How does an antibody grip a helical surface crowded with charged and polar side chains? Such groups are comfortable in water, and covering them costs energy unless the binder supplies suitable partners. This is the problem posed by a site on bacterial large ribosomal subunit protein uL29. Nothing here rests on a binding measurement: every structure and every outcome is a prediction.

The target sequence: MKNSEITALSAEDLQEKLNTEKANLQTMRFAHAISPLENPIKIRETKRLVARLSTEVRRRENEANS

The starting antibody Fv: VH: EVQLLESGGGLVQPGGSLRLSCAASGFTLSNHRMSWVRQAPGKGLEWVSSIRADSGKTYYADSVKGRFTISRDNSKNTLYLQMNSLRAEDTAVYYCARGGHPSVVYTIPLAVWGQGTTVTVSS VL: QAVLTQPASLSASPGASASLTCTLRSGIDVGINDIYWYQQKPGSPPQYLLRYESDSDKQQGSGVPSRFSGSKDASANAGILLISGLQSEDEADYYCMISLNNVYVFGGGTKLTVL

A model of the two together, with the target as the first chain:
């Protein structure tokens, strides 16, 4: 997902995308713990996406508060 | 000042219907995610339903799905909860709640609360 | 089982600290969830206190005293509400909440008594 796509999300779509990707990450971590052969690259990619979405949420929160 | 005022509670028989209202003042209701949260007598908080500001997309707790409908009337700045097929376990104080700071950030989903309205479902 | 578990009651002395725990069910990781805290006094609606994700990603509710703070105990899979310098007006019910796949889930609540 490109940074331009993240910055174009509405406030509600951004928050829901973040929540969905956190849920995806939790599901992948649980599946990996049960079966260690799950794809660790997908987990890493999802962790990075969660971080990027969280950063944009923080940026907008700080902008609204200034 | 921001205010939320719930109304429409009352006594109703099982299987009956009731519509709750939440009048918003001091802000434009359609700019915020809005929610209903209930509290049965002597019990904890239970989220019931939410409606998105932009899309109007709706979400429901499994316990009320198919029986309750959240909606809003932007011209009256009012949120509604239509409750059908009511059951004894729906007896609670129903609170209206607003998401946090408007438009660009709403990281606090239940930031401002009304005083609640009481629904009693009794045969 | 319950998604969020809180002890039913807790007592502490004025001026002391109270540590209120909110334990997430196995399979739900405290480390990636925002933990929201609410206070409810008898006869009143709940009031938002704070959100905690990490020390660098947290938010205090408007007008909420700094003696209220959030943290996490990863080994217990728990969010924590710390109330320092306890005052008699801190006697209330305290709820934690998370957003789980875009629905909100509350803990059962903890009644804090200040004796």
């Amino acid at each position: 997902m490109k940074n331009s796509e993240i910055t174009a999300l509405s406030a509600e779509d951004l928050q829901e995308k973040l929540n969905t990707e956190k849920a995806n990450l939790q599901t992948m971590r649980f599946a990996h713990a049960i079966s260690p052969l799950e794809n660790p690259i997908k987990i890493r990619e999802t962790k990075r996406l969660v971080a990027r979405l969280s950063t944009e949420v923080r940026r907008r929160e700080n902008e609204a508060n200034s | 000042e921001v205010q939320l005022l719930e109304s429409g509670g009352g006594l109703v028989q099982p299987g009956g219907s009731l519509r709750l209202s939440c009048a918003a003042s001091g802000f434009t209701l359609s700019n915020h995610r809005m929610s209903w949260v209930r509290q049965a007598p002597g019990k904890g908080l239970e989220w019931v339903s939410s409606i998105r500001a932009d899309s109007g997309k709706t979400y429901y707790a499994d316990s009320v799905k198919g029986r309750f409908t959240i909606s809003r009337d932007n011209s009256k700045n009012t949120l509604y909860l239509q409750m059908n097929s009511l059951r004894a376990e729906d007896t609670a104080v129903y609170y209206c709640a607003r998401g946090g700071h408007p438009s660009v950030v709403y990281t606090i989903p239940l930031a401002v609360w009304g005083q609640g309205t009481t629904v009693t479902v009794s045969s | 089982q319950a998604v969020l578990t809180q002890p039913a009651s807790l007592s502490a002395s004025p001026g002391a600290s109270a540590s209120l725990t909110c334990t997430l069910r196995s399979g739900i990781d405290v480390g990636i969830n925002d933990i929201y805290w609410y206070q409810q006094k008898p006869g009143s609606p709940p009031q938002y206190l704070l959100r905690y994700e990490s020390d660098s990603d947290k938010q205090q509710g408007s007008g909420v005293p700094s003696r209220f703070s959030g943290s996490k105990d990863a080994s217990a899979n728990a969010g924590i509400l710390l109330i320092s310098g306890l005052q008699s007006e801190d006697e209330a019910d305290y709820y934690c909440m998370i957003s789980l796949n875009n629905v909100y889930v509350f803990g059962g609540g903890t009644k804090l008594t200040v004796l």

Numbering runs sequentially along each chain. Binder residues carry the label VH or VL, and unlabelled residues belong to the target. Each mutant is made from, and compared with, the incumbent, the best design so far.

Q: What does VH Val104→Phe do in CDR-H3?

A: The ranking hardly moves, and the starting design remains the incumbent. Valine and phenylalanine both rest against target Ala64, so the larger ring finds no new partner.

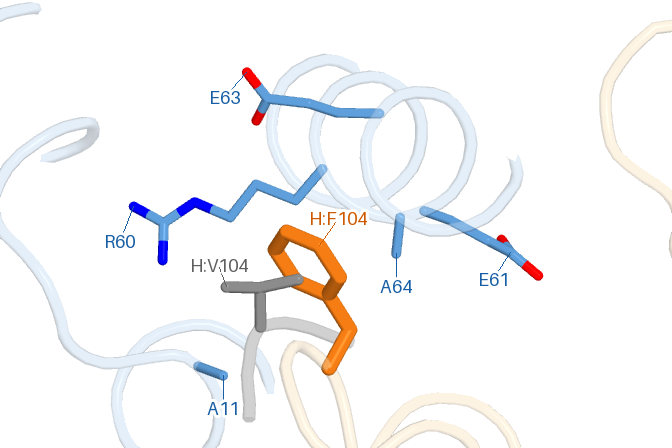
VH Val104→Phe, with the old side chain in gray, the new one in orange, and target Ala11, Arg60, Glu61, Glu63 and Ala64 in blue. Here and below, any dashes link polar atoms that lie close in one sampled model; the text counts only contacts that most of the models share.

Q: How does VL Ile28→Leu, in CDR-L1, fare?

A: It is expected to enhance affinity, and the mutant becomes the incumbent. Both isomers lie against target Gln26. Moving the branch point away from the backbone may ease the fit, but the contacts do not explain the gain.

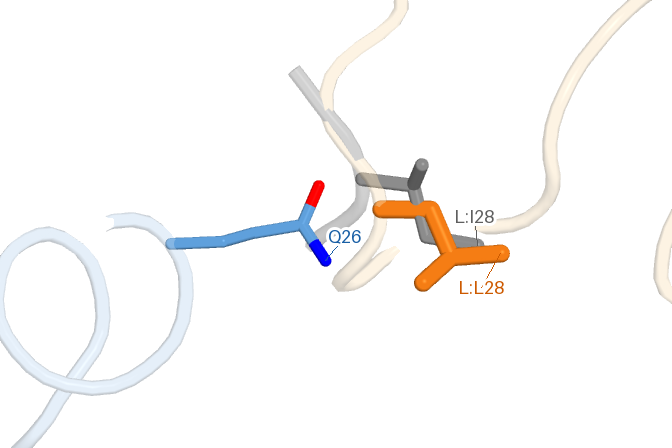
VL Ile28→Leu beside target Gln26.

Q: What follows from VL Asn101→Gly in CDR-L3?

A: The modelled interface improves, and glycine is carried forward. Asparagine only grazes target Ala23, and glycine grazes Asn19 and Ala23. Next door, VL Asn102 gains a hydrogen bond to Glu16, while VH Arg33 loses its salt bridge to that residue. Glycine's backbone freedom may let the loop settle more comfortably.

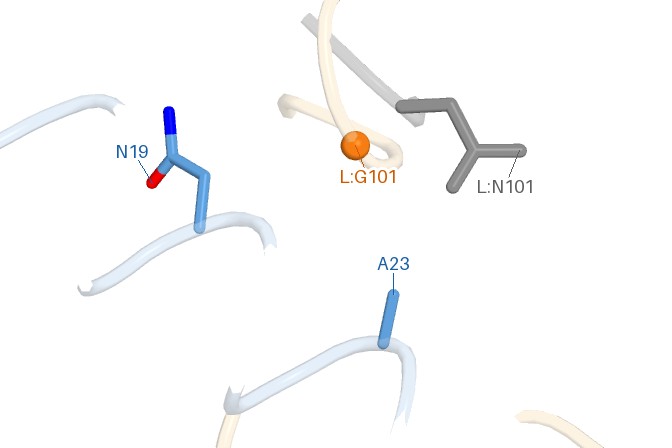
VL Asn101→Gly near target Asn19 and Ala23.

Q: What is the effect of VH Leu110→Met in CDR-H3?

A: The mutant ranks about level, so the incumbent stays. Neither side chain keeps steady contact with the target. Elsewhere, VH Lys57 gains a salt bridge to Glu16 and VH Val105 loses contact with Val57, to no net effect.

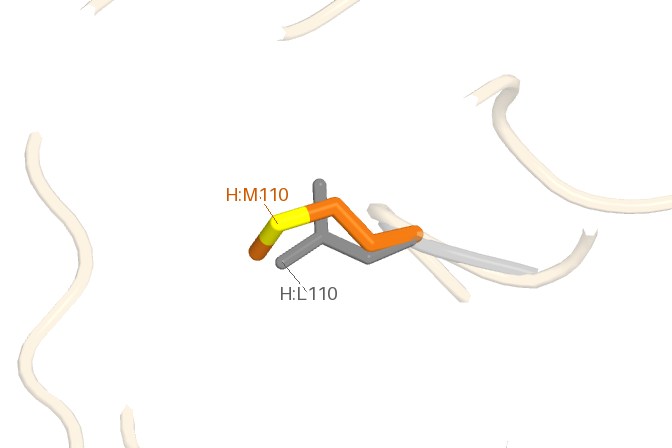
VH Leu110→Met, with no target residue near enough to draw.

Q: What happens when VH Arg33→Asn in CDR-H1 is paired with VL Arg51→Ser in the framework?

A: The mutant ranks far worse and is dropped. In the incumbent, VH Arg33 only brushes target Glu12 and VL Arg51 only brushes Glu61, although both pairs form salt bridges in the starting design. The mutant cannot be placed reliably on the target. Losing positive charge opposite these glutamates is a plausible cause, but neither replacement can be blamed alone.

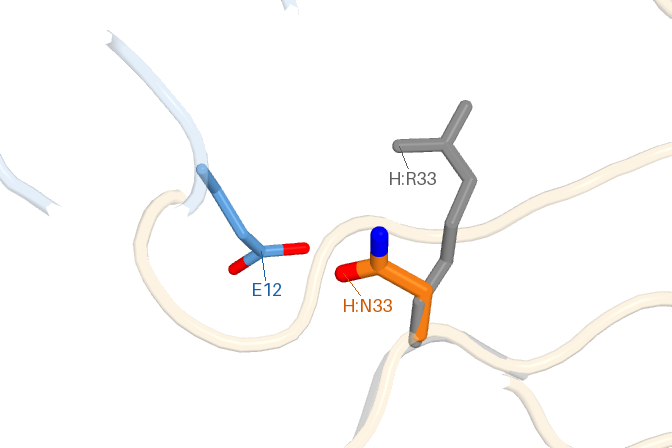
VH Arg33→Asn near target Glu12, with the mutant laid onto the earlier design's pose.

Q: How does CDR-H3 respond to VH Ser103→Lys?

A: Predicted affinity is essentially unchanged, and serine stays. Serine has no lasting target contact, and lysine merely skims Ala11, so the added charge finds no acidic partner on the target.

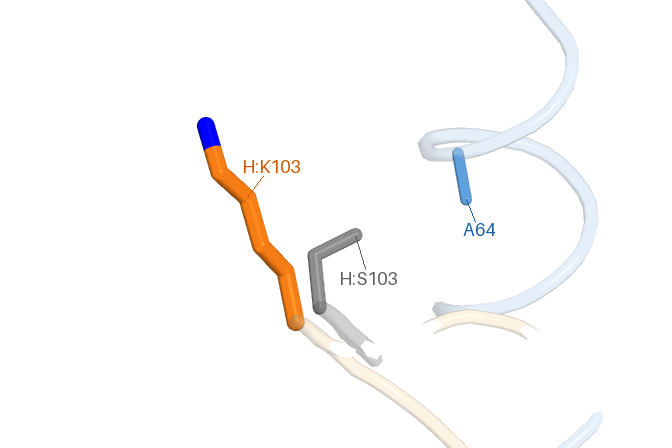
VH Ser103→Lys, shown with target Ala64.

Q: What about VH His101→Ile in the same loop?

A: It ranks alongside the incumbent and is not kept. Neither the imidazole nor the hydrocarbon replacing it engages the target steadily. VH Val105 loses contact with Val57 at no evident cost.

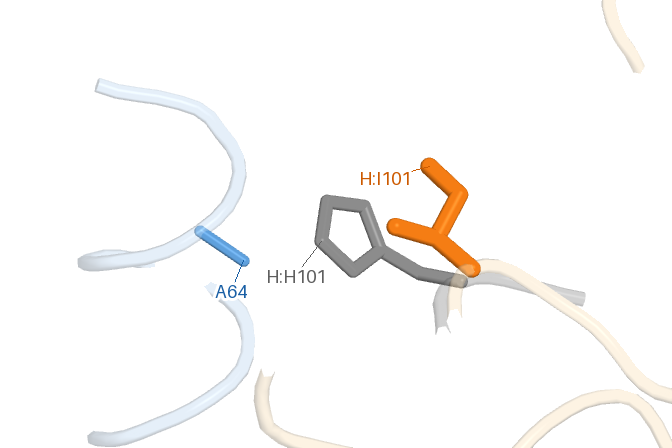
VH His101→Ile, shown with target Ala64.

Q: What comes of VH Tyr106→Ala, also in CDR-H3?

A: The modelled interface is about as good as before, and the incumbent stands. Tyrosine leans on target Glu12, whereas alanine just reaches Gln15, and VH Lys57 picks up a salt bridge to Glu16. Either the ring contributes little or the new pairing offsets its loss.

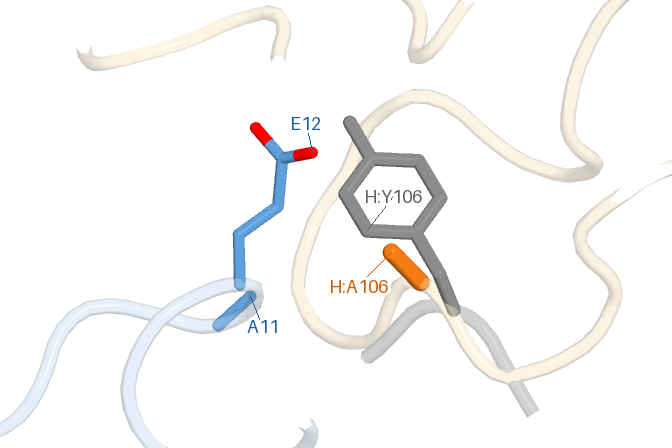
VH Tyr106→Ala near target Ala11 and Glu12.

Q: How does the neighbouring replacement VH Val105→Thr compare?

A: No real change in affinity is expected, and valine stays. Valine sits against target Val57 and Arg60, while threonine, similar in shape but more polar, makes only glancing contact with Glu61. This small nonpolar contact appears dispensable.

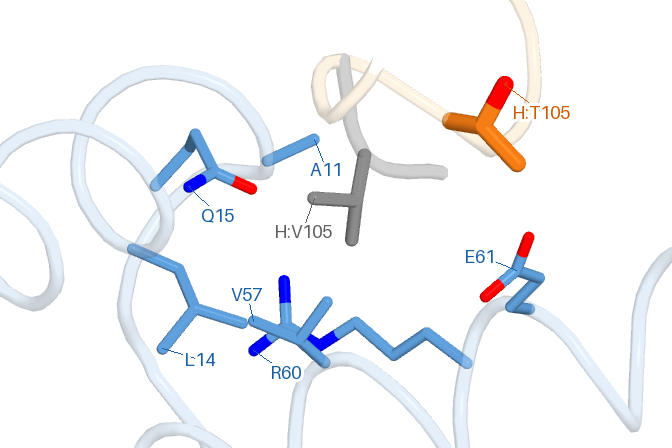
VH Val105→Thr among target Ala11, Leu14, Gln15, Val57, Arg60 and Glu61.

Q: What does VH His32→Tyr do in CDR-H1?

A: It ranks much the same and is set aside. Neither ring holds a contact with the target. Glu16 gains a salt bridge from VH Lys57 and loses its hydrogen bond from VL Asn102, changes that may cancel.

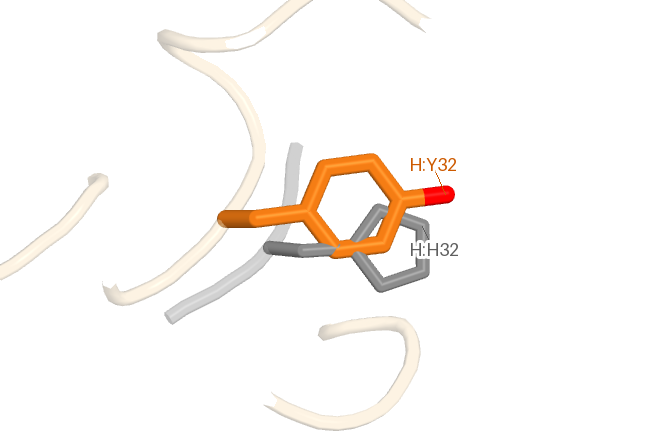
VH His32→Tyr, with no target residue within drawing range.

Q: How does VH Arg52→His, in CDR-H2, fare?

A: The mutant is predicted to bind far more weakly, so arginine stays. Arginine lies along target Glu12 and forms salt bridges with Asp13 and Glu16. With histidine, no trustworthy bound arrangement emerges. Being shorter and mostly uncharged at neutral pH, histidine probably cannot span this acidic cluster or balance its charge.

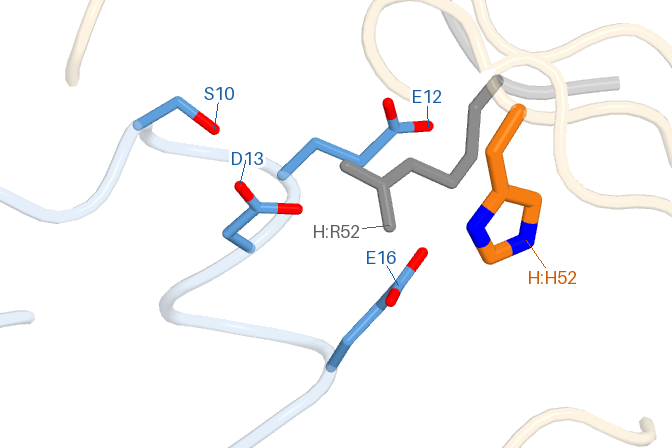
VH Arg52→His with target Ser10, Glu12, Asp13 and Glu16.

Q: What is the effect of VL Asn102→Arg in CDR-L3?

A: The mutant is predicted to bind more tightly and becomes the incumbent. Asparagine touches and hydrogen-bonds to target Glu16. Arginine forms a salt bridge there and extends its packing to Thr20, although VL Ser99 loses its hydrogen bond to Asn19. The charge, the longer reach or both could be responsible.

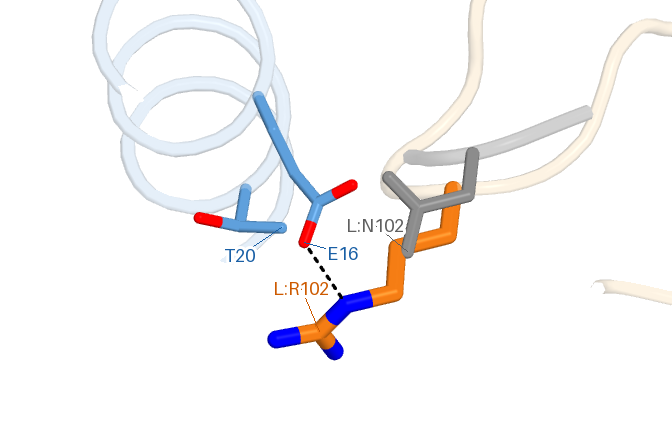
VL Asn102→Arg beside target Glu16 and Thr20.

Q: What follows from VH Pro102→Ala in CDR-H3?

A: The ranking holds steady, and proline remains. Both residues sit against target Glu12, suggesting that the rigid ring is not required. VH Tyr106 gains contact with Val57 and VL Ser99 regains its bond to Asn19, while the salt bridges from VH Arg33 to Glu12 and VL Arg51 to Glu61 lapse.

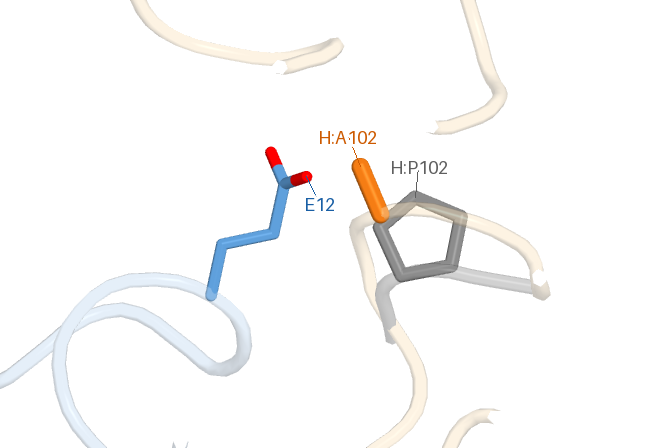
VH Pro102→Ala beside target Glu12.

Q: What do VL Gly27→Asn in CDR-L1 and VL Arg102→Leu in CDR-L3 do together?

A: Expected affinity is about the same, and neither is kept. At VL position 27, glycine's faint contact with target Gln26 and Phe30 gives way to asparagine packing against Phe30. Leucine loses the salt bridge but still covers Glu16 and Thr20, and VH Arg52, VH Val104 and VH Tyr106 add packing elsewhere. Reach may therefore matter as much as charge at VL position 102, though the asparagine could be masking a loss.

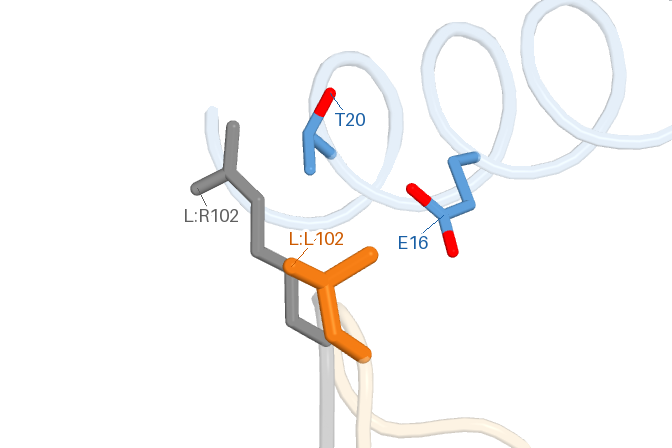
VL Arg102→Leu beside target Glu16 and Thr20.

Q: How does CDR-L1 respond to VL Ile32→Gly?

A: The modelled interface deteriorates sharply, and isoleucine stays. It nestles against target Lys22 and Gln26, a helical turn apart, and makes a backbone hydrogen bond with Lys22. Glycine scarcely reaches either, and VL Asn33 loses its hydrogen bond to Gln26, although VL Ser99 regains one to Asn19. The branched side chain probably both covers the helix and steadies the loop.

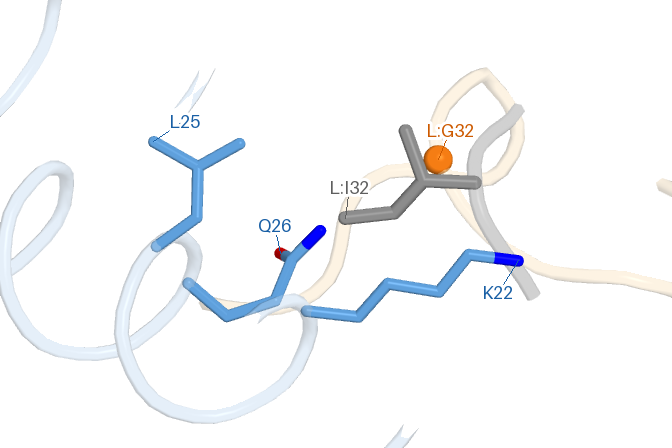
VL Ile32→Gly with target Lys22, Leu25 and Gln26.

Q: What comes of VH Tyr106→Phe in CDR-H3?

A: It ranks about even, leaving the incumbent in place. Tyrosine lies against target Glu61 in this incumbent, while phenylalanine meets Glu12. The shifting partners, together with the alanine result, suggest that this position has no fixed role.

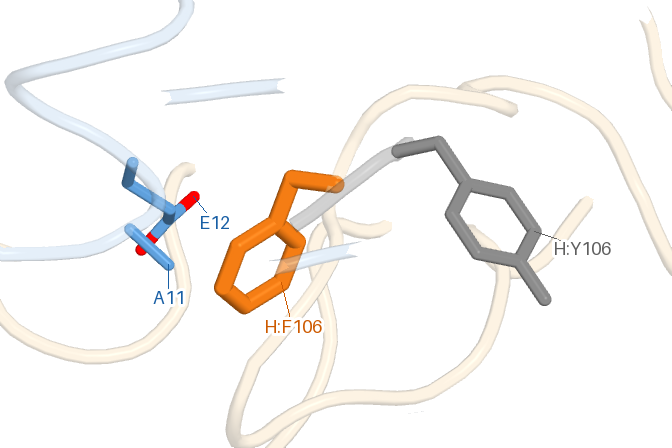
VH Tyr106→Phe near target Ala11 and Glu12, with the old binder laid onto the new pose.

Q: What does VL Asn33→Leu do in CDR-L1?

A: It is expected to reduce affinity and is dropped. Asparagine hydrogen-bonds to target Gln26, whereas leucine, lacking the amide, only skirts Lys22 and Gln26. VL Ile32 gains contact with Leu25 and VL Ser99 bonds to Asn19, but these apparently do not repay the lost polar pairing.

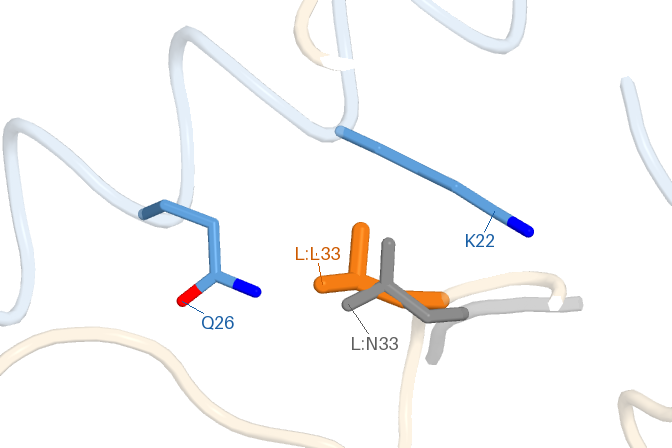
VL Asn33→Leu near target Lys22 and Gln26.

Q: How do VL Asp29→Ser and VL Asp34→Ser, both in CDR-L1, fare together?

A: The mutant ranks better, and both serines are kept. VL Ser29 retains the backbone hydrogen bond to target Gln26 but gives up the salt bridge to Arg29. VL position 34 only brushes Lys22 before and after. Meanwhile VL Glu53 gains a salt bridge to Lys22, VL Ile32 gains contact with Leu25, and VL Asp57 settles against Arg58. Thinning out the loop's negative charge may allow a better fit, but neither replacement is tested alone.

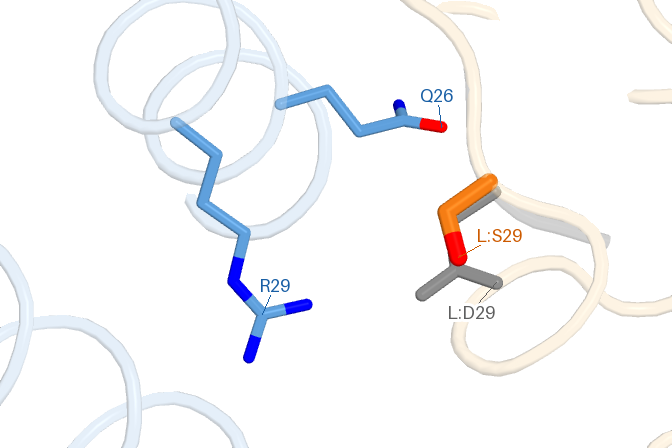
VL Asp29→Ser near target Gln26 and Arg29.

This mutant is the best design overall. It ranks far better than the start and has a confidently predicted interface. It carries VL Ile28→Leu, VL Asp29→Ser, VL Asp34→Ser, VL Asn101→Gly and VL Asn102→Arg.

Its sequence: VH: EVQLLESGGGLVQPGGSLRLSCAASGFTLSNHRMSWVRQAPGKGLEWVSSIRADSGKTYYADSVKGRFTISRDNSKNTLYLQMNSLRAEDTAVYYCARGGHPSVVYTIPLAVWGQGTTVTVSS VL: QAVLTQPASLSASPGASASLTCTLRSGLSVGINSIYWYQQKPGSPPQYLLRYESDSDKQQGSGVPSRFSGSKDASANAGILLISGLQSEDEADYYCMISLGRVYVFGGGTKLTVL

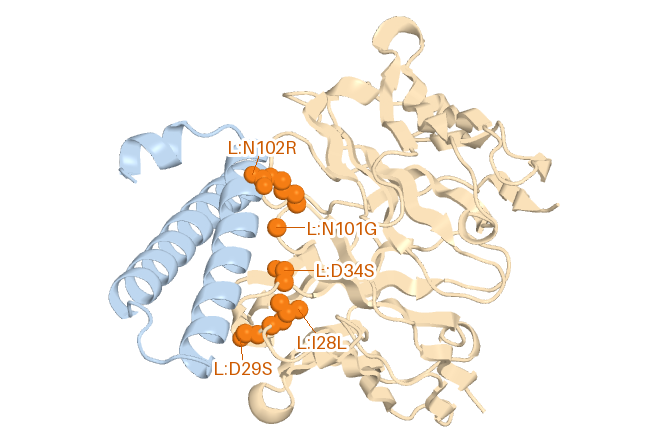
The whole final complex, with the target in pale blue, the binder in pale orange, and side chains that differ from the start as orange spheres.

The predictions favor a binder that holds two patches. The acidic cluster of Glu12, Asp13 and Glu16 calls for long, positive side chains, with the clearest case at VH Arg52. The helix face around Lys22, Leu25 and Gln26 calls for hydrophobic bulk at VL Ile32 and a hydrogen-bonding partner at VL Asn33. Also favored are a side chain at VL position 102 that reaches Glu16 and Thr20, glycine just before it, leucine at VL position 28, and serines together at VL positions 29 and 34.

The changes to avoid, by these predictions, are trading VH Arg52 for histidine, removing VH Arg33 and VL Arg51 together, stripping the side chain from VL Ile32, and making VL Asn33 nonpolar. CDR-H3 tolerates every replacement tried and rewards none.